A phenylalanine on a surface loop, with a tyrosine close beside it, marks the site on this Bacillota glycoside hydrolase where a 72-residue minibinder is modelled to sit. The structures here are computed, and every statement about binding is a prediction drawn from a modelled interface, not a measurement.

The target sequence is: MISIAKRYMGVHYVFGGSSPSGFDCSGFTMFVFDKMGINLPHTAAGQATLGQSVPKSELQKGDLVFFETYKPGISHVGIYIGEGKFIHASSSKGITVTALSESYYAARYVGATRIIN

The starting binder is: NNLSRAQRKARRRRKLRAFRREMERTGSAREAYAKMLRLVKRTFTESEQHPLFDGMHLMAEEFVAAQAAARR

In silico complex, binder last:
Amino acid sequence: MISIAKRYMGVHYVFGGSSPSGFDCSGFTMFVFDKMGINLPHTAAGQATLGQSVPKSELQKGDLVFFETYKPGISHVGIYIGEGKFIHASSSKGITVTALSESYYAARYVGATRIIN
Amino acid sequence: NNLSRAQRKARRRRKLRAFRREMERTGSAREAYAKMLRLVKRTFTESEQHPLFDGMHLMAEEFVAAQAAARR
Repeated sequence: MISIAKRYMGVHYVFGGSSPSGFDCSGFTMFVFDKMGINLPHTAAGQATLGQSVPKSELQKGDLVFFETYKPGISHVGIYIGEGKFIHASSSKGITVTALSESYYAARYVGATRIIN
Repeated sequence: NNLSRAQRKARRRRKLRAFRREMERTGSAREAYAKMLRLVKRTFTESEQHPLFDGMHLMAEEFVAAQAAARR
């Protein structure tokens, strides 16, 4: 799963996008999980309702991590890749790797879910 | 550059108004977002970009929701 996600590093951000021609945050996670045979909804909030809730201290590679960004409630999502980092579709950088400790995301972290054991 | 807090807020508001106008002109949140994204990346620092993109995301969702309701 992580190797699949990393193939798309640098693909640009497209509002409403869910393909390698451009992704938004939940479109990227939806695309990656589709390659694993798992269907996710194209909203971060919808994805957060699936799987098992995971405490931040117990994050494992492949867990979905969720943030409250542009609106109240869960509005951004990425894939935990280990070492305190997640891969996601960022408006500023496209598909990129970011530290959970980065101030913008650290302040907005909501929770995580595990869909694939 | 060391713009004042008020100048940064005014600059952000102007960009969000331009974004709204572009969505209205094209009828497409996706097209307007793509165009404004390119402009924002060239002219704002990364830290300034976060609140701009947050505002644009919210406005784009509201625009799409309004379009869907109008079809109903």

That phenylalanine is target F15, and binder helices 2 and 3 gather around it with A29, Y33, H57, A60 and E61. Elsewhere, binder F53 rests against target S91 and S92, while binder E46, D54 and E61 reach target K93, Y104 and K71, respectively. Each mutant is compared with the baseline, the best design so far.

The first mutation is H57S, in binder helix 3, and predicted affinity increases. The histidine hydrogen-bonds to target Y13 and lies against Y13, F15 and Y70, whereas serine touches only Y70. Nearby, binder E61 shifts its packing from target F15 and Y70 to K71. Since a shorter side chain does better with less contact, the histidine may be crowding these aromatic rings. H57S enters the baseline.

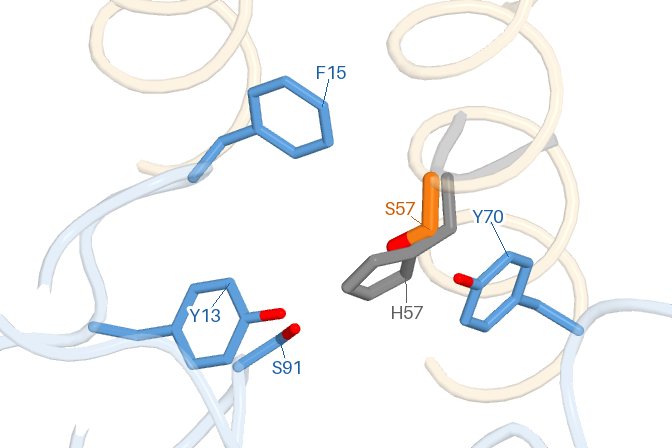
Binder mutation H57S, with the old side chain in gray, the new one in orange, and target Y13, F15, Y70 and S91 in blue. Each close-up shows one of several predicted models, with close polar atoms joined by dashes; some don't hold up in repeat predictions, and the text doesn't count them.

At the same position, S57Y is predicted to be harmful. Where serine meets only target Y70, tyrosine also reaches Y13 and F15 and hydrogen-bonds to D24, and binder E61 returns to its earlier packing. Both rings tried here make more contact than serine and fare worse, which suggests that bulk at this spot costs more than it returns. Serine stays.

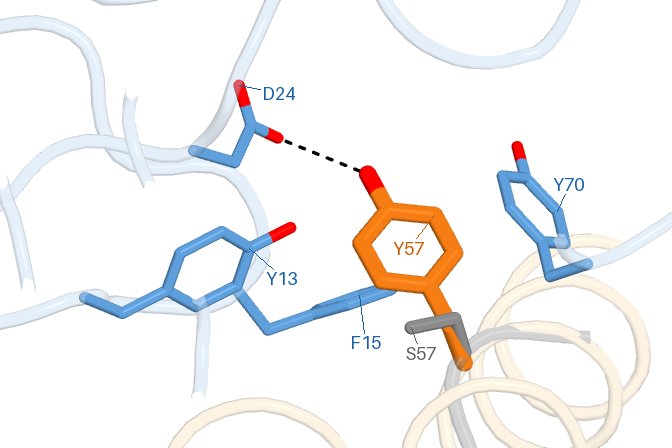
Binder mutation S57Y among target Y13, F15, D24 and Y70.

One turn along helix 3, A60S decreases predicted affinity sharply. The alanine methyl group sits against target F15, and with serine the binder can no longer be placed reliably on the target. There are thus no new contacts to read, but a plausible cause is the cost of burying a hydroxyl against a nonpolar ring.

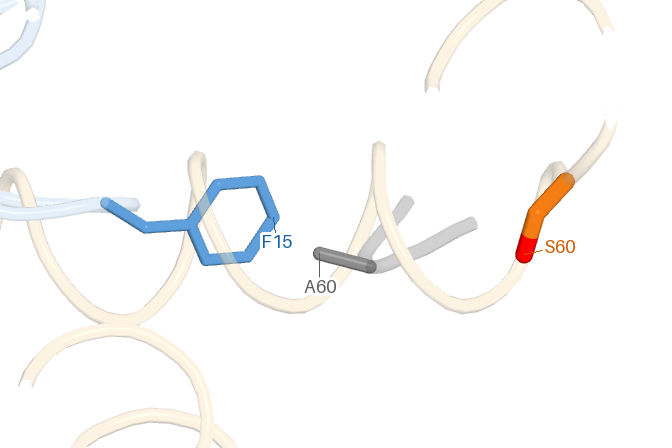
The A60S mutant laid onto the baseline pose, beside target F15.

Its neighbour's mutation, E61F, is predicted to be very harmful. Glutamate hydrogen-bonds to target Y70 and lies along K71, forming a salt bridge with it. The mutant yields no dependable model of the complex. Phenylalanine can supply neither polar interaction, which may account for the loss, though its bulk could also contribute.

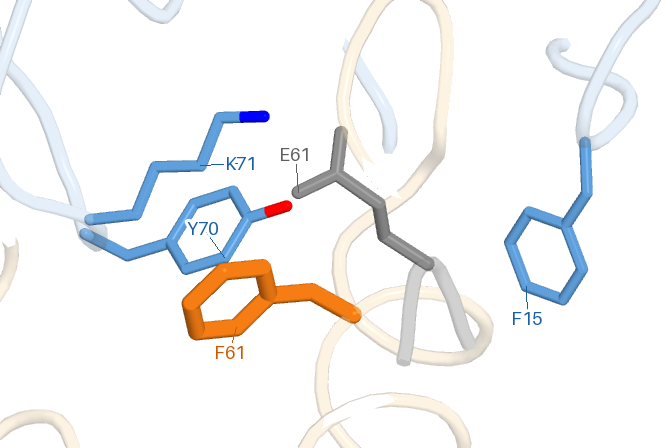
Binder mutation E61F with target F15, Y70 and K71.

In helix 2, R30Q leaves predicted affinity about the same. Arginine rests on target V14 and hydrogen-bonds to the backbone of F15 and G16. Glutamine keeps the V14 contact and the bond to F15, so the positive charge and the bond to G16 appear dispensable. With nothing gained, the baseline retains R30.

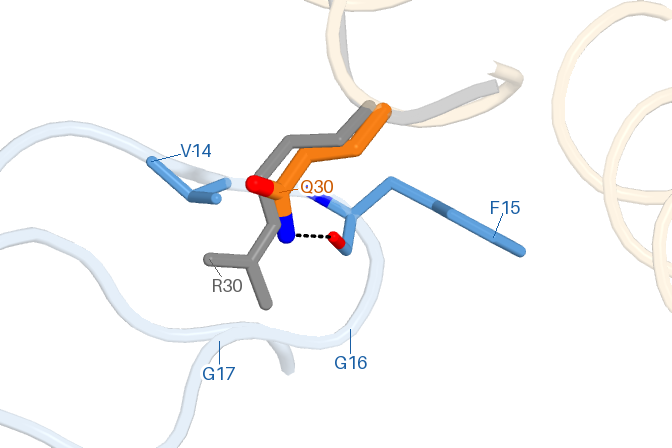
Binder mutation R30Q alongside target V14, F15, G16 and G17.

With Q49D, in helix 3, predicted affinity decreases. Either side chain only grazes target S92, and the differences appear elsewhere. Binder L37 loses contact with target S91, and binder K41 loses its hydrogen bond to the S92 backbone, although binder E61 gains contact with target Y70. The shorter, charged aspartate may act indirectly, unsettling the fit against the serine loop.

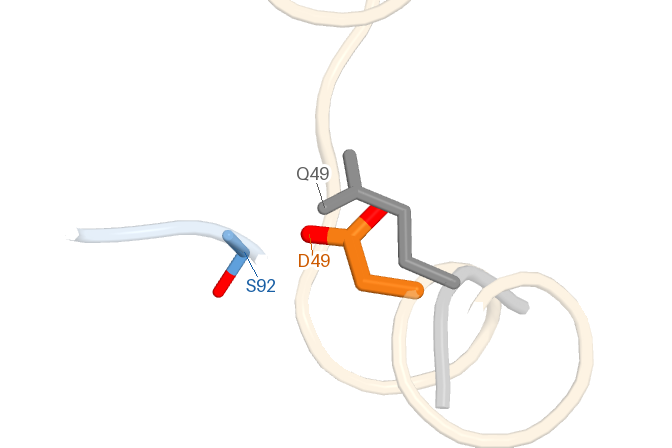
Binder mutation Q49D near target S92.

F53S, a turn farther along, brings a large decrease in predicted affinity. The phenylalanine ring covers target S91 and S92, and serine trades that cover for a hydrogen bond to S91. Binder Y33 and K41 also lose their hydrogen bonds to this loop, while binder E61 gains contact with target Y70. The ring probably helps seat the loop, a job that a small polar group cannot take over.

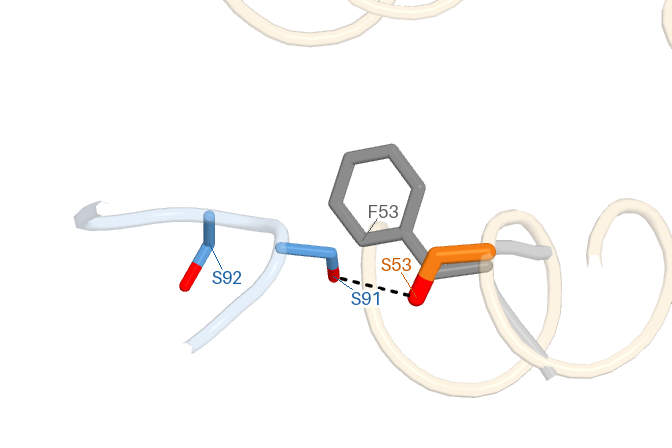
Binder mutation F53S facing target S91 and S92.

Earlier in helix 3, E46F is predicted to be strongly harmful. In this baseline the glutamate makes only glancing contact with target K93, yet the mutant has no trustworthy bound arrangement. The contacts do not explain so large an effect.

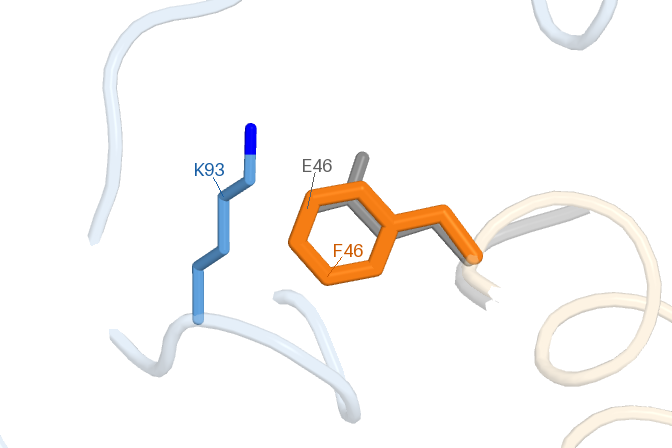
The E46F mutant superimposed on the baseline pose, with target K93.

Back at position 53, F53Y lowers predicted affinity. Tyrosine lies against target S91 and S92 just as phenylalanine does, so the contacts offer no clear cause, though the added hydroxyl finds no hydrogen-bond partner on the target. The penalty is milder than with serine, consistent with the ring doing useful work. F53 remains.

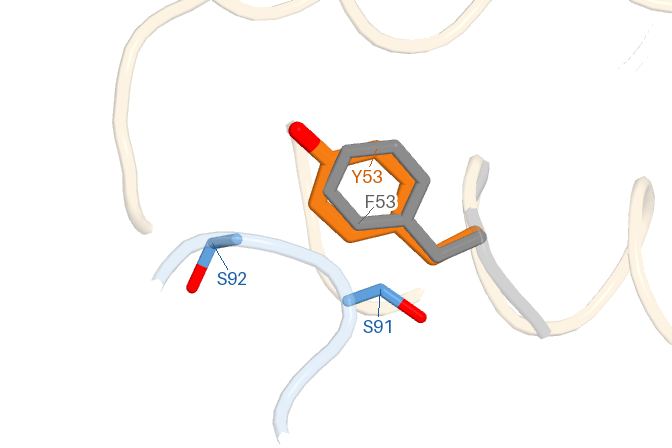
Binder mutation F53Y facing target S91 and S92.

The helix 2 mutation Y33R sends predicted affinity steeply down. Tyrosine nestles against target Y13 and F15 and hydrogen-bonds to S91, whereas the arginine mutant cannot be positioned with any certainty. A flexible, charged side chain is probably a poor substitute for a ring in this aromatic cluster.

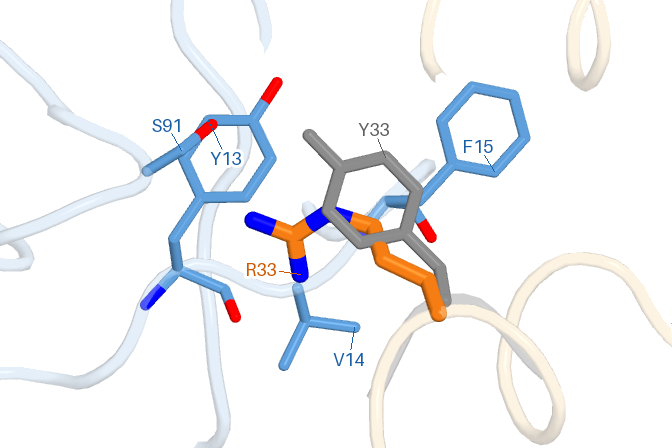
The Y33R mutant laid onto the baseline pose, with target Y13, V14, F15 and S91.

L58S, in helix 3, is predicted to be harmless, but brings no benefit. Leucine just brushes target Y70 and K71. Serine still brushes Y70, and binder E61 gains contact with that ring. Position 58 seems to lie at the margin of the interface, and the baseline keeps its leucine.

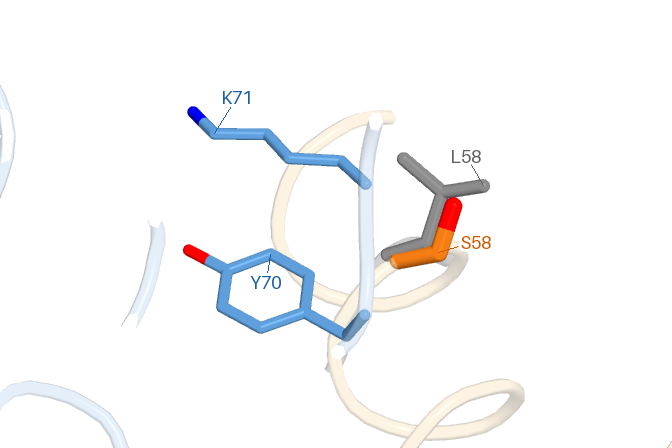
Binder mutation L58S near target Y70 and K71.

In helix 2, L37Q is predicted to be helpful. Leucine simply leans on target S91, while glutamine hydrogen-bonds to the backbone of both Y13 and S91. Binder K41 loses its bond to the target S92 backbone, but the exchange appears worthwhile. An amide can satisfy polar backbone groups that a hydrocarbon cannot, and here it bridges two target loops. L37Q joins H57S in the baseline.

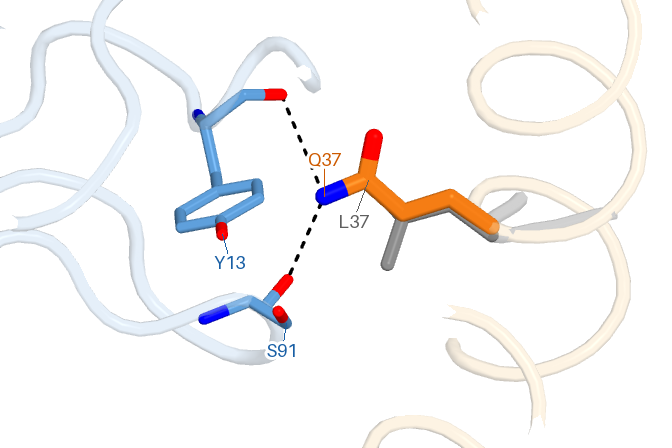
Binder mutation L37Q with target Y13 and S91.

On this baseline, E46Y increases predicted affinity. The helix 3 glutamate here forms a salt bridge with target K93, but also sits near the like charge of target E102. Tyrosine lies against S92, K93 and E102 and hydrogen-bonds to E102, and binder Q49 gains a hydrogen bond to target S92. Replacing a repulsion with a hydrogen bond plausibly outweighs the lost salt bridge. The contrast with E46F points to the hydroxyl, although that mutant lacks L37Q, so the comparison is imperfect. E46Y is carried forward.

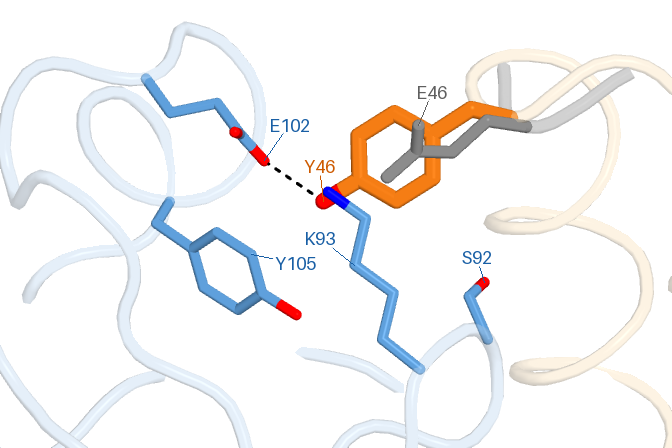
Binder mutation E46Y among target S92, K93, E102 and Y105.

Y33F, in helix 2, makes no appreciable difference to predicted affinity. The hydrogen bond to target S91 disappears, while the ring stays against Y13 and F15. Read alongside Y33R, this suggests that the aromatic ring matters much more than its hydroxyl. The baseline keeps Y33.

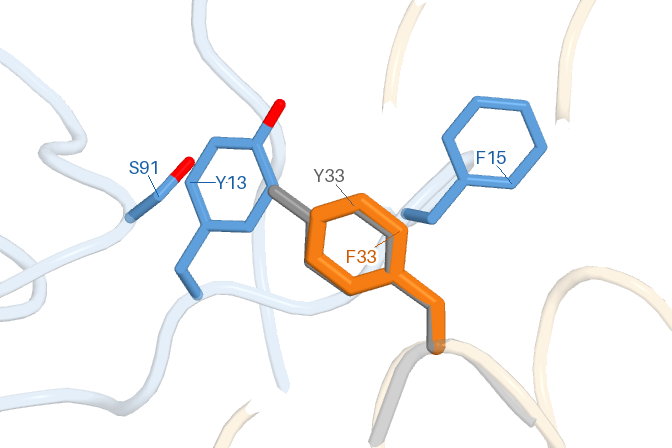
Binder mutation Y33F with target Y13, F15 and S91.

With L58F, in helix 3, predicted affinity holds steady. Phenylalanine makes fuller contact with target K71 than leucine, which only skims Y70 and K71. A small polar residue and a large aromatic one both prove neutral here, supporting the idea that this position contributes little. L58 is retained.

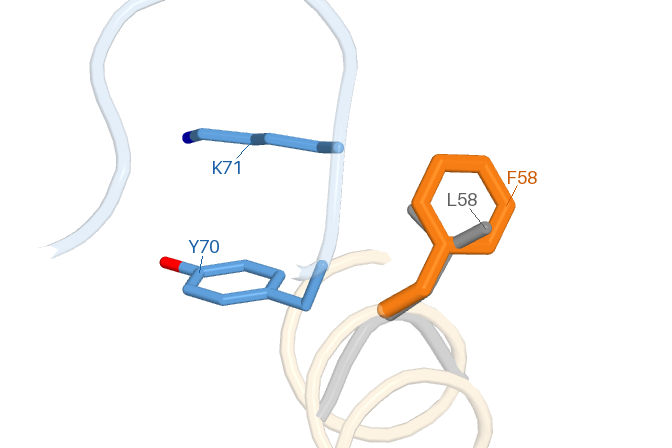
Binder mutation L58F near target Y70 and K71.

At position 46, Y46W is predicted to be harmful. Tryptophan preserves the contacts with target S92 and K93, but loses both the packing and the hydrogen bond that tyrosine makes with E102. As with phenylalanine, an aromatic ring alone seems insufficient without a polar group placed to reach that carboxylate. Tyrosine stays.

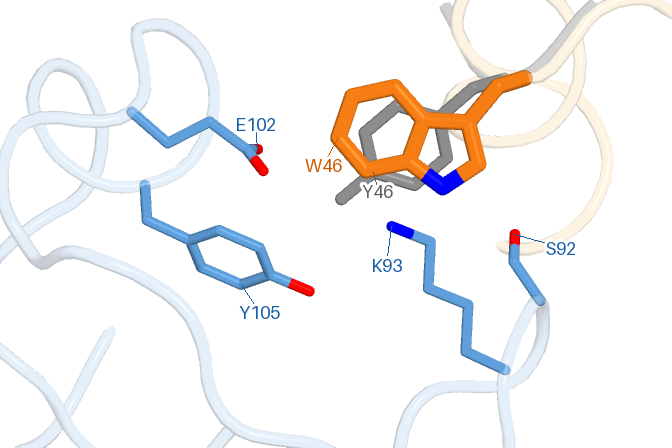
Binder mutation Y46W among target S92, K93, E102 and Y105.

The best design overall combines H57S, L37Q and E46Y. Its predicted affinity is far higher than that of the starting binder, and its interface is modelled with confidence.

Its sequence is: NNLSRAQRKARRRRKLRAFRREMERTGSAREAYAKMQRLVKRTFTYSEQHPLFDGMSLMAEEFVAAQAAARR

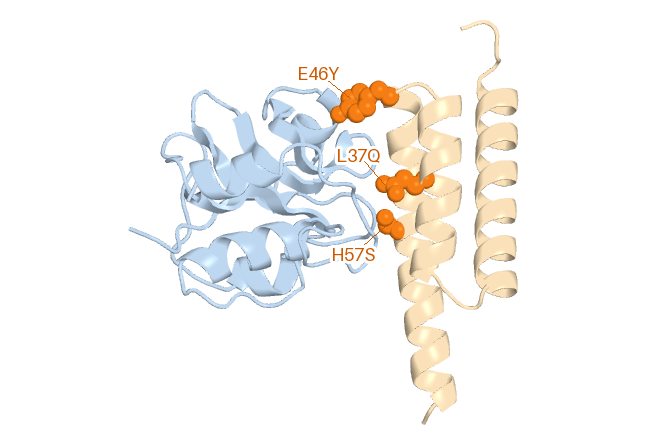
The whole final complex, with the target in pale blue, the binder in pale orange, and the side chains introduced by H57S, L37Q and E46Y as orange spheres.

Against this target, the predictions favor a close, largely nonpolar fit around Y13 and F15. On the binder, that means an aromatic ring at 33, either tyrosine or phenylalanine, and alanine at 60, with a small residue such as serine at 57. Along target S91 and S92, they favor phenylalanine at binder position 53 and a glutamine at 37 that bonds to the target backbone. At the two ends of the site, they favor matched polar chemistry: binder Y46 for target E102, and binder E61 for target Y70 and K71.

Binder position 30 accepts glutamine as well as arginine, and 58 tolerates quite different side chains. The changes to avoid, by these predictions, are bulky rings at 57, arginine at 33, serine at 60, serine or tyrosine at 53, aspartate at 49, phenylalanine at 61, and rings at 46 that lack tyrosine's hydroxyl.